Biochemist: Which surface does the nanobody cover on this bacterial HEPN AbiU2-like domain-containing protein?

Structural biologist: A patch of helices and adjoining loops. All structures and binding effects here come from computed models, not measurements.

Biochemist: The target's sequence is: MNLSQAEEYFKKYHEKLIWETQNTRAHLELWERLERYKSSHLKELNQAPHFFTFTIKAHLDDALLTLSRIVDRRLRHDPLSIWKFLNFVEQNYDMFSTEAFCQRMMQKPNYDEHWTKSHEPITIKEINEDRQRLTSLENVISNIEKWRDKVIAHIDLKVVTRNKVISKEYPLKLQQLQEVIDTLFRILNRYSSAFESTSYTEQFVGEDDIQYVIGAISFKIQERRKQLEILKKQARDGGV

The starting nanobody, numbered sequentially rather than by an antibody scheme, is: EVQLVESGGGLVQAGGSLRLSCVASGIIIYFNLMAWYRQPPGNERDWVATIKLRKTALADSVKGRFTVSRDNAKNTLYLQMNSLEPEDTATYYCWDYSRDIWGQGTLVTVSS

Backbone model:
Amino acid sequence: MNLSQAEEYFKKYHEKLIWETQNTRAHLELWERLERYKSSHLKELNQAPHFFTFTIKAHLDDALLTLSRIVDRRLRHDPLSIWKFLNFVEQNYDMFSTEAFCQRMMQKPNYDEHWTKSHEPITIKEINEDRQRLTSLENVISNIEKWRDKVIAHIDLKVVTRNKVISKEYPLKLQQLQEVIDTLFRILNRYSSAFESTSYTEQFVGEDDIQYVIGAISFKIQERRKQLEILKKQARDGGV
Amino acid sequence: EVQLVESGGGLVQAGGSLRLSCVASGIIIYFNLMAWYRQPPGNERDWVATIKLRKTALADSVKGRFTVSRDNAKNTLYLQMNSLEPEDTATYYCWDYSRDIWGQGTLVTVSS
Repeated sequence: MNLSQAEEYFKKYHEKLIWETQNTRAHLELWERLERYKSSHLKELNQAPHFFTFTIKAHLDDALLTLSRIVDRRLRHDPLSIWKFLNFVEQNYDMFSTEAFCQRMMQKPNYDEHWTKSHEPITIKEINEDRQRLTSLENVISNIEKWRDKVIAHIDLKVVTRNKVISKEYPLKLQQLQEVIDTLFRILNRYSSAFESTSYTEQFVGEDDIQYVIGAISFKIQERRKQLEILKKQARDGGV
Repeated sequence: EVQLVESGGGLVQAGGSLRLSCVASGIIIYFNLMAWYRQPPGNERDWVATIKLRKTALADSVKGRFTVSRDNAKNTLYLQMNSLEPEDTATYYCWDYSRDIWGQGTLVTVSS
């Protein structure tokens, strides 16, 4: 693979992994926030109980399945993984040289020579340190993989009848999942920064959407309650 | 929302020191190419400093007097300005390359 081909593939591969990592974060945080609303806004959720029940489960399932693909260590499978990404950048690390970086930056609109003065090229040592960051999370990743195997195997009826609870056998805490996601962002943003000084948001920004929906339901419940109080007063004041 | 907010500007006598801060919200700036620019009254913006990861660069006019740094725990960029001269009088701006986002600026006035 020549340098130009490696750079084009890097952009496509990195963009796919960033998008999947951002989606994993978004689904996991939507799941967590909706779970909290079960405690604080149960009346609102019970206005559309089937919708919220399936939606909450779908967010968690999507987050865990997507995360399991990103961290999948099996190099023979076609899913994009962080491990395949690190192997690719190692095989093509010359694209992170100062010369290659400067050439890419010089092609940017309104290029300013000061944009290249703070560049450090990537080394094989840094790629191996990123592998080590993933390896340090092996217990959490192993539990994600075991959860994935249970979910995939639970497509048919026989798996459901075994009554195994994933949280009991393969415990996963929200904080541990967020730590894996944080590590993925750290790795991916290192290479986009070294490639063209680009970084991607790691934060979920959809909190206002949930609050807007829950707030609208709350308002509707409050308006119904006000109408019932008016009718109760009218019945009492009208007698009989 | 992504925001950069500068602070620490003010009036200082020549030879004095100031430290400017740029607090970032909505983005994590550790991997970002971040910069300080300044705009003297009636003039164009001039580059002052860049930082990405651990590597910094400074304009020749401020080398030895200014230092750029970052506190990752506070998600904050700093510009330490020492031995200030009247020519350093400007509005100082924090800039994020990746999103092309500027702060509102903080005015530094150096009196003779």

Every substitution is in the nanobody. What about leucine 33 to tyrosine, arginine 54 to serine and serine 98 to asparagine?

Structural biologist: A large predicted loss. In the starting design, CDR1's Leu33 rests against target Trp115 and Ser197, CDR2's Arg54 forms a salt bridge with target Glu120, and CDR3's Ser98 hydrogen-bonds to target Ser199's backbone. The variant has no reliable placement, so the cause is unclear.

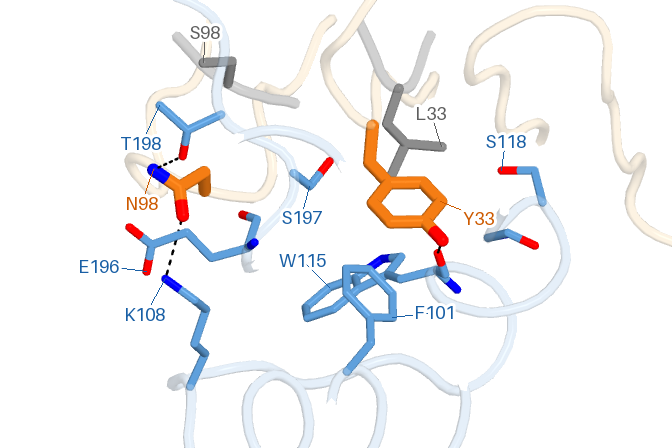
Leucine 33 to tyrosine and serine 98 to asparagine near target Trp115 and Ser197, with old side chains gray, new ones orange and target residues blue. Dashes in these pictures mark polar contacts in a single prediction; the description keeps to bonds found in a majority of the models.

Biochemist: Back on the starting design, threonine 56 to alanine, tyrosine 97 to phenylalanine and arginine 99 to phenylalanine?

Structural biologist: This variant is predicted to bind better and becomes the incumbent, the basis for further substitutions. Phe97 keeps the tyrosine's contacts with target Met105, Trp115 and Ser197, and adds Lys108. Phe99 trades a hydrogen bond to target Ser199 for packing against Tyr200 and Thr201, while position 56 still only grazes target Ser118. Extra nonpolar contact may explain the gain.

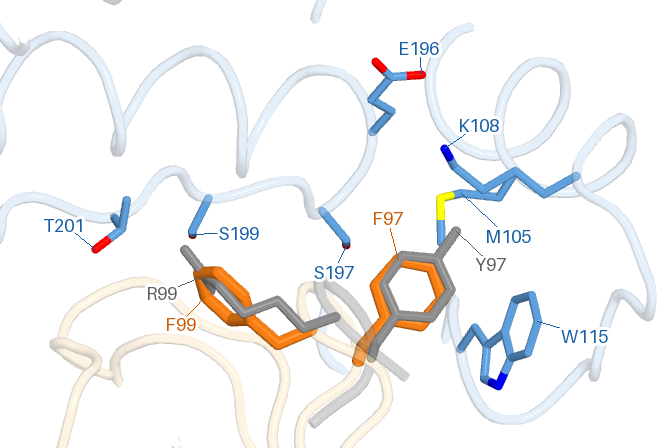
Tyrosine 97 and arginine 99 to phenylalanine, near target Met105, Trp115 and Thr201.

Biochemist: Asparagine 32 to serine with phenylalanine 97 to proline?

Structural biologist: It is far less likely to bind, by the model, and its position is uncertain. The incumbent's Asn32 hydrogen-bonds to target Ser199. Proline removes the aromatic ring beside target Trp115 and may distort CDR3.

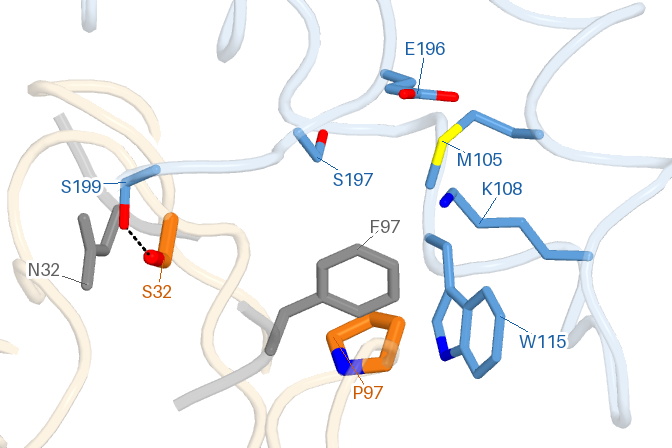
Phenylalanine 97 to proline and asparagine 32 to serine, near target Trp115 and Ser199.

Biochemist: Tyrosine 30 to tryptophan, leucine 33 to glycine and serine 98 to alanine?

Structural biologist: They are expected to hurt badly, and no dependable complex emerges. Tryptophan enlarges the ring lying against target Arg186, glycine removes the side chain against Trp115, and alanine lacks serine's hydrogen-bonding hydroxyl. Any could contribute.

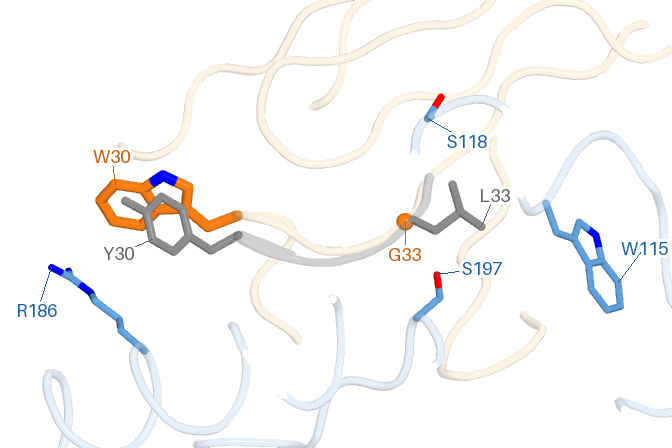
Tyrosine 30 to tryptophan and leucine 33 to glycine, overlaid on the incumbent's pose near target Arg186 and Trp115.

Biochemist: Glycine 26 to aspartate with leucine 33 to phenylalanine?

Structural biologist: Another large predicted loss, with no settled orientation. Gly26 only skims target Thr201 and Gln203. Larger and smaller replacements for Leu33 all accompany losses, suggesting a snug fit against target Trp115, though none occurs alone.

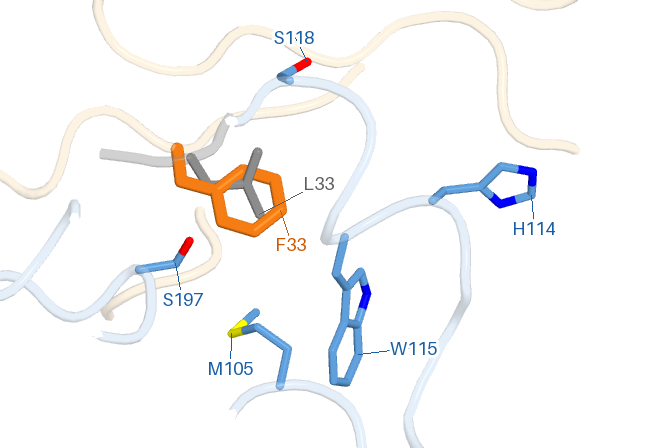
Leucine 33 to phenylalanine, overlaid on the incumbent's pose near target Trp115 and Ser197.

Biochemist: Phenylalanine 31 to tyrosine, lysine 52 to arginine and phenylalanine 97 to tyrosine?

Structural biologist: Together they are predicted to impair binding. Tyr31 preserves the packing on target Arg186, Asn189 and Arg190, but Tyr97 loses Lys108. Lys52 hydrogen-bonds to target His119, Ser197 and the Ser193 backbone, whereas Arg52 merely leans on Ser118. Its broader charged tip may fit that polar site poorly.

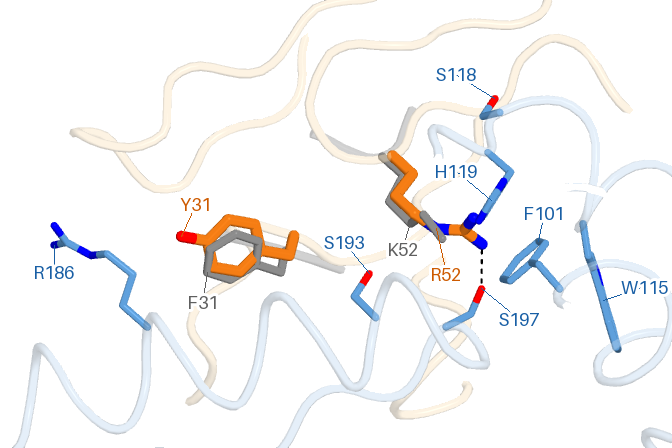
Lysine 52 to arginine and phenylalanine 31 to tyrosine, near target His119, Arg186 and Ser193.

Biochemist: Phenylalanine 97 to histidine, serine 98 to glutamine and phenylalanine 99 to glycine?

Structural biologist: This variant is predicted to bind worse. His97, more polar, loses target Ser197, and Gly99 makes no stable contact. Gln98 gives up a hydrogen bond to target Ser197, keeps one to Ser199 and lies against Thr198. Losing both phenyl rings is a plausible cause.

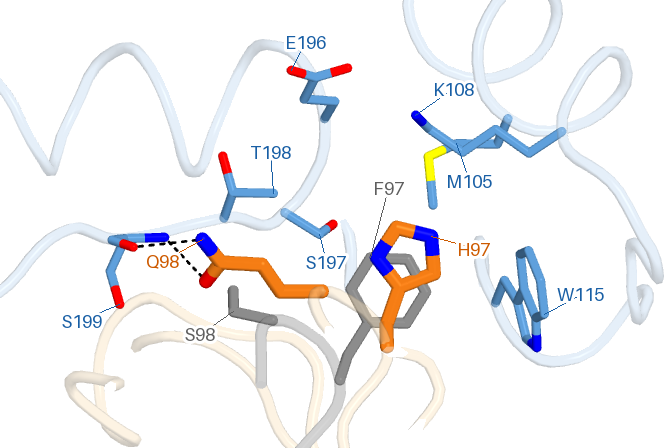
Phenylalanine 97 to histidine and serine 98 to glutamine, near target Trp115, Ser197 and Thr198.

Biochemist: Isoleucine 51 to leucine with tryptophan 95 to valine?

Structural biologist: Binding is far less likely, by the model, which cannot place the variant reliably. Ile51 only brushes target Ser118, but Trp95 packs against target Trp115, and valine may be too small to replace it.

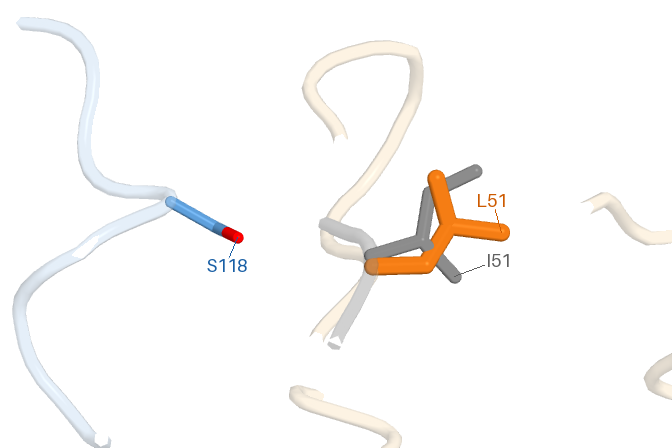
Isoleucine 51 to leucine, near target Ser118.

Biochemist: Phenylalanine 31 to proline with serine 98 to arginine?

Structural biologist: The predicted loss is large, and the binding geometry unresolved. Proline removes the ring lying along the target's Arg186 helix, while arginine brings bulk and charge to where Ser98 meets the target's backbone.

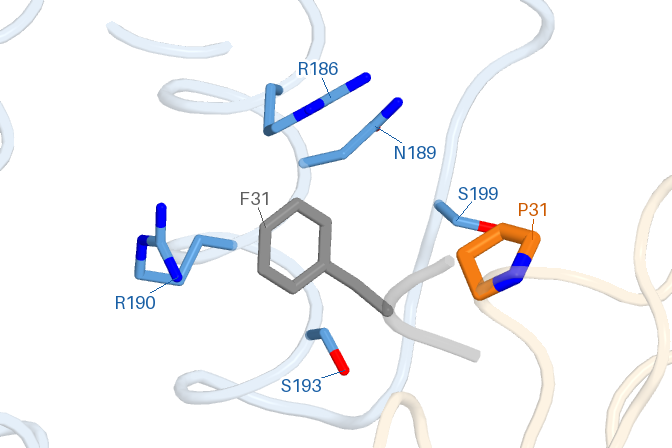
Phenylalanine 31 to proline, near target Arg186, Asn189 and Arg190.

Biochemist: Asparagine 32 to serine, alanine 56 to threonine and phenylalanine 99 to arginine?

Structural biologist: That variant is predicted to bind much worse. Ser32 retains the hydrogen bond to target Ser199, and Thr56 makes no lasting contact. Arg99 bonds to Ser199's backbone instead of packing on target Tyr200 and Thr201. That lost packing may matter, but the contacts hardly explain so large a drop.

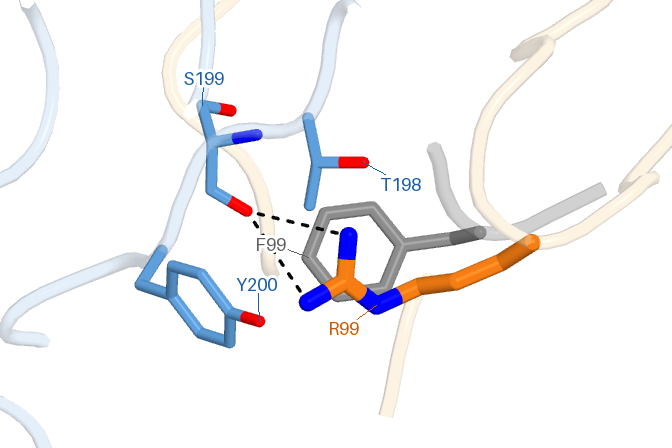
Phenylalanine 99 to arginine near target Ser199 and Tyr200, with the incumbent overlaid on the variant's pose.

Biochemist: Isoleucine 27 to arginine with lysine 55 to valine?

Structural biologist: These are expected to hurt greatly, leaving no trustworthy arrangement. Ile27 scarcely reaches target Gln203. Lys55 lies against target Ser118 and Glu120, and valine lacks both its reach and a charge complementing that glutamate.

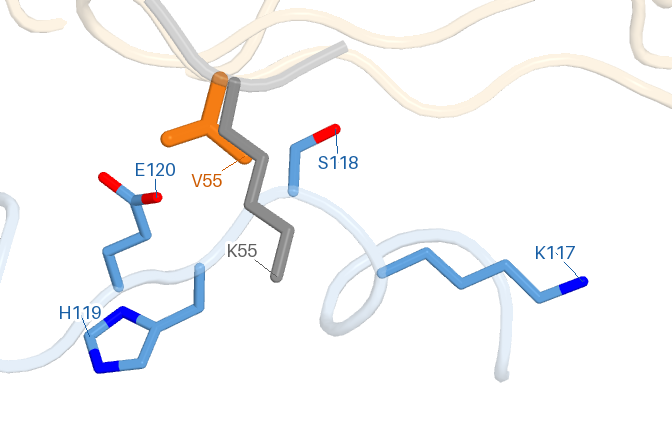
Lysine 55 to valine, overlaid on the incumbent's pose near target Ser118 and Glu120.

Biochemist: Phenylalanine 31 to proline, phenylalanine 97 to leucine and serine 98 to glycine?

Structural biologist: A predicted loss. Pro31 loses target Arg186 but keeps Asn189, Arg190 and the backbone bond to Ser193, so proline here need not abolish the pose. Leu97 loses target Met105 and Lys108, and Gly98 keeps only a backbone bond with Ser199. Smaller side chains apparently cover too little.

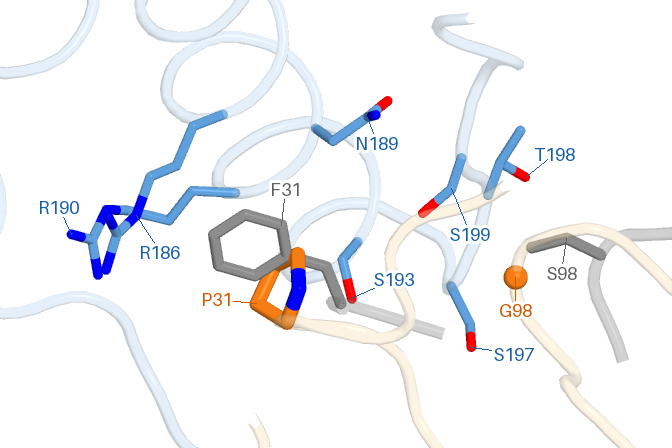
Phenylalanine 31 to proline and serine 98 to glycine, near target Arg186, Arg190 and Ser199.

Biochemist: Isoleucine 27 to glutamate, tyrosine 30 to leucine and arginine 54 to asparagine?

Structural biologist: They are predicted to impair binding severely, with no credible complex. The incumbent's Tyr30 contacts target Arg186, but Ile27 is peripheral and Arg54 now only grazes target Glu126. These modest contacts leave the loss unexplained.

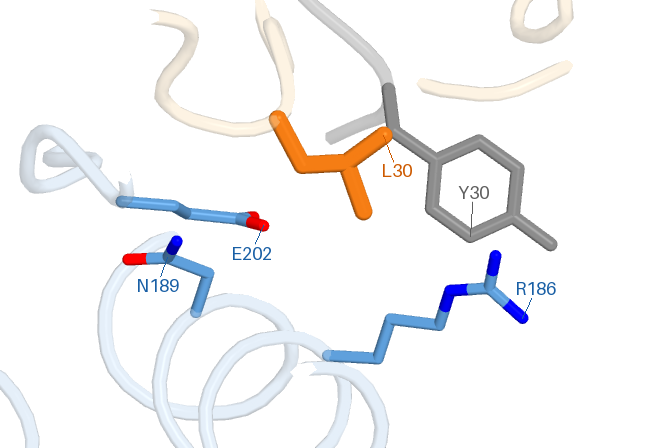
Tyrosine 30 to leucine, overlaid on the incumbent's pose near target Arg186.

Biochemist: Isoleucine 28 to aspartate with serine 98 to glutamine?

Structural biologist: A predicted gain, making this the incumbent. Gln98 again lies against target Thr198 and bonds to Ser199's backbone, now with both neighboring phenylalanines present. Binder Phe31 adds contact with target Ser199, while Tyr30 loses Arg186. Asp28 replaces packing on target Glu202 with a nearby like charge, normally unfavorable. Glutamine's reach may help, but neither substitution is isolated.

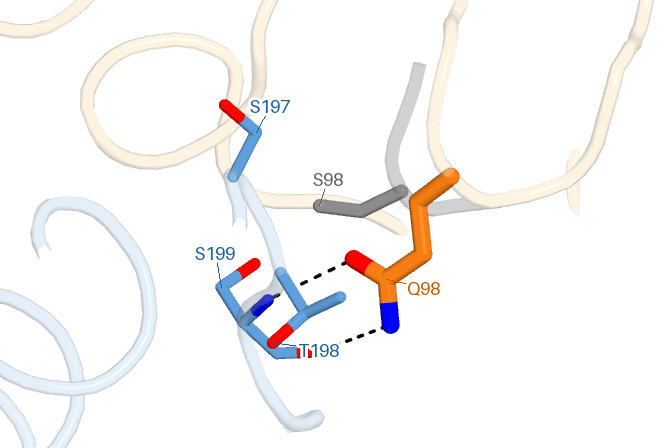
Serine 98 to glutamine, near target Ser197, Thr198 and Ser199.

Biochemist: Which design is best overall?

Structural biologist: That one, carrying Asp28, Ala56, Phe97, Gln98 and Phe99. It has a confidently modelled interface and is predicted to bind far better than the start.

Its sequence is: EVQLVESGGGLVQAGGSLRLSCVASGIDIYFNLMAWYRQPPGNERDWVATIKLRKAALADSVKGRFTVSRDNAKNTLYLQMNSLEPEDTATYYCWDFQFDIWGQGTLVTVSS

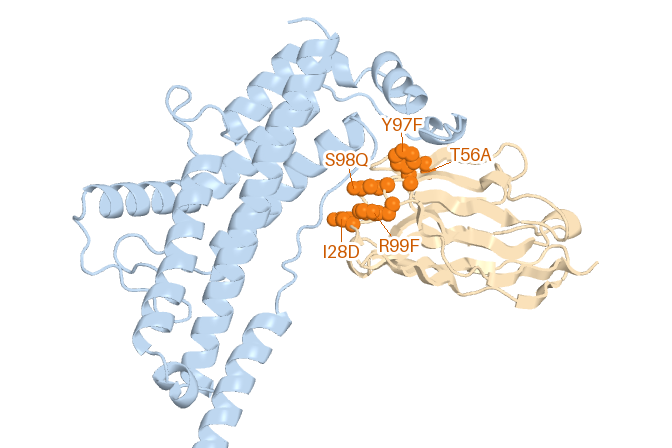
The final complex, with the target pale blue, the nanobody pale orange and substituted side chains as orange spheres.

Biochemist: So what does this target want?

Structural biologist: The predictions favor hydrophobic cover for target Trp115 from binder Leu33, Trp95 and Phe97, and an aromatic ring at binder position 31 against the Arg186 helix. They favor lysines at 52, bonding to target Ser193 and Ser197, and at 55, beside Glu120. Binder Asn32 and Gln98 supply hydrogen bonds to target Ser199, while framework Trp47 covers His114 and Lys117. Phenylalanine at 99 accompanies the better designs, though it is not a prominent final contact.

They disfavor resizing Leu33, replacing those lysines and removing the rings at 31, 95 or 97. Since substitutions always come in groups, each single-position preference remains an inference.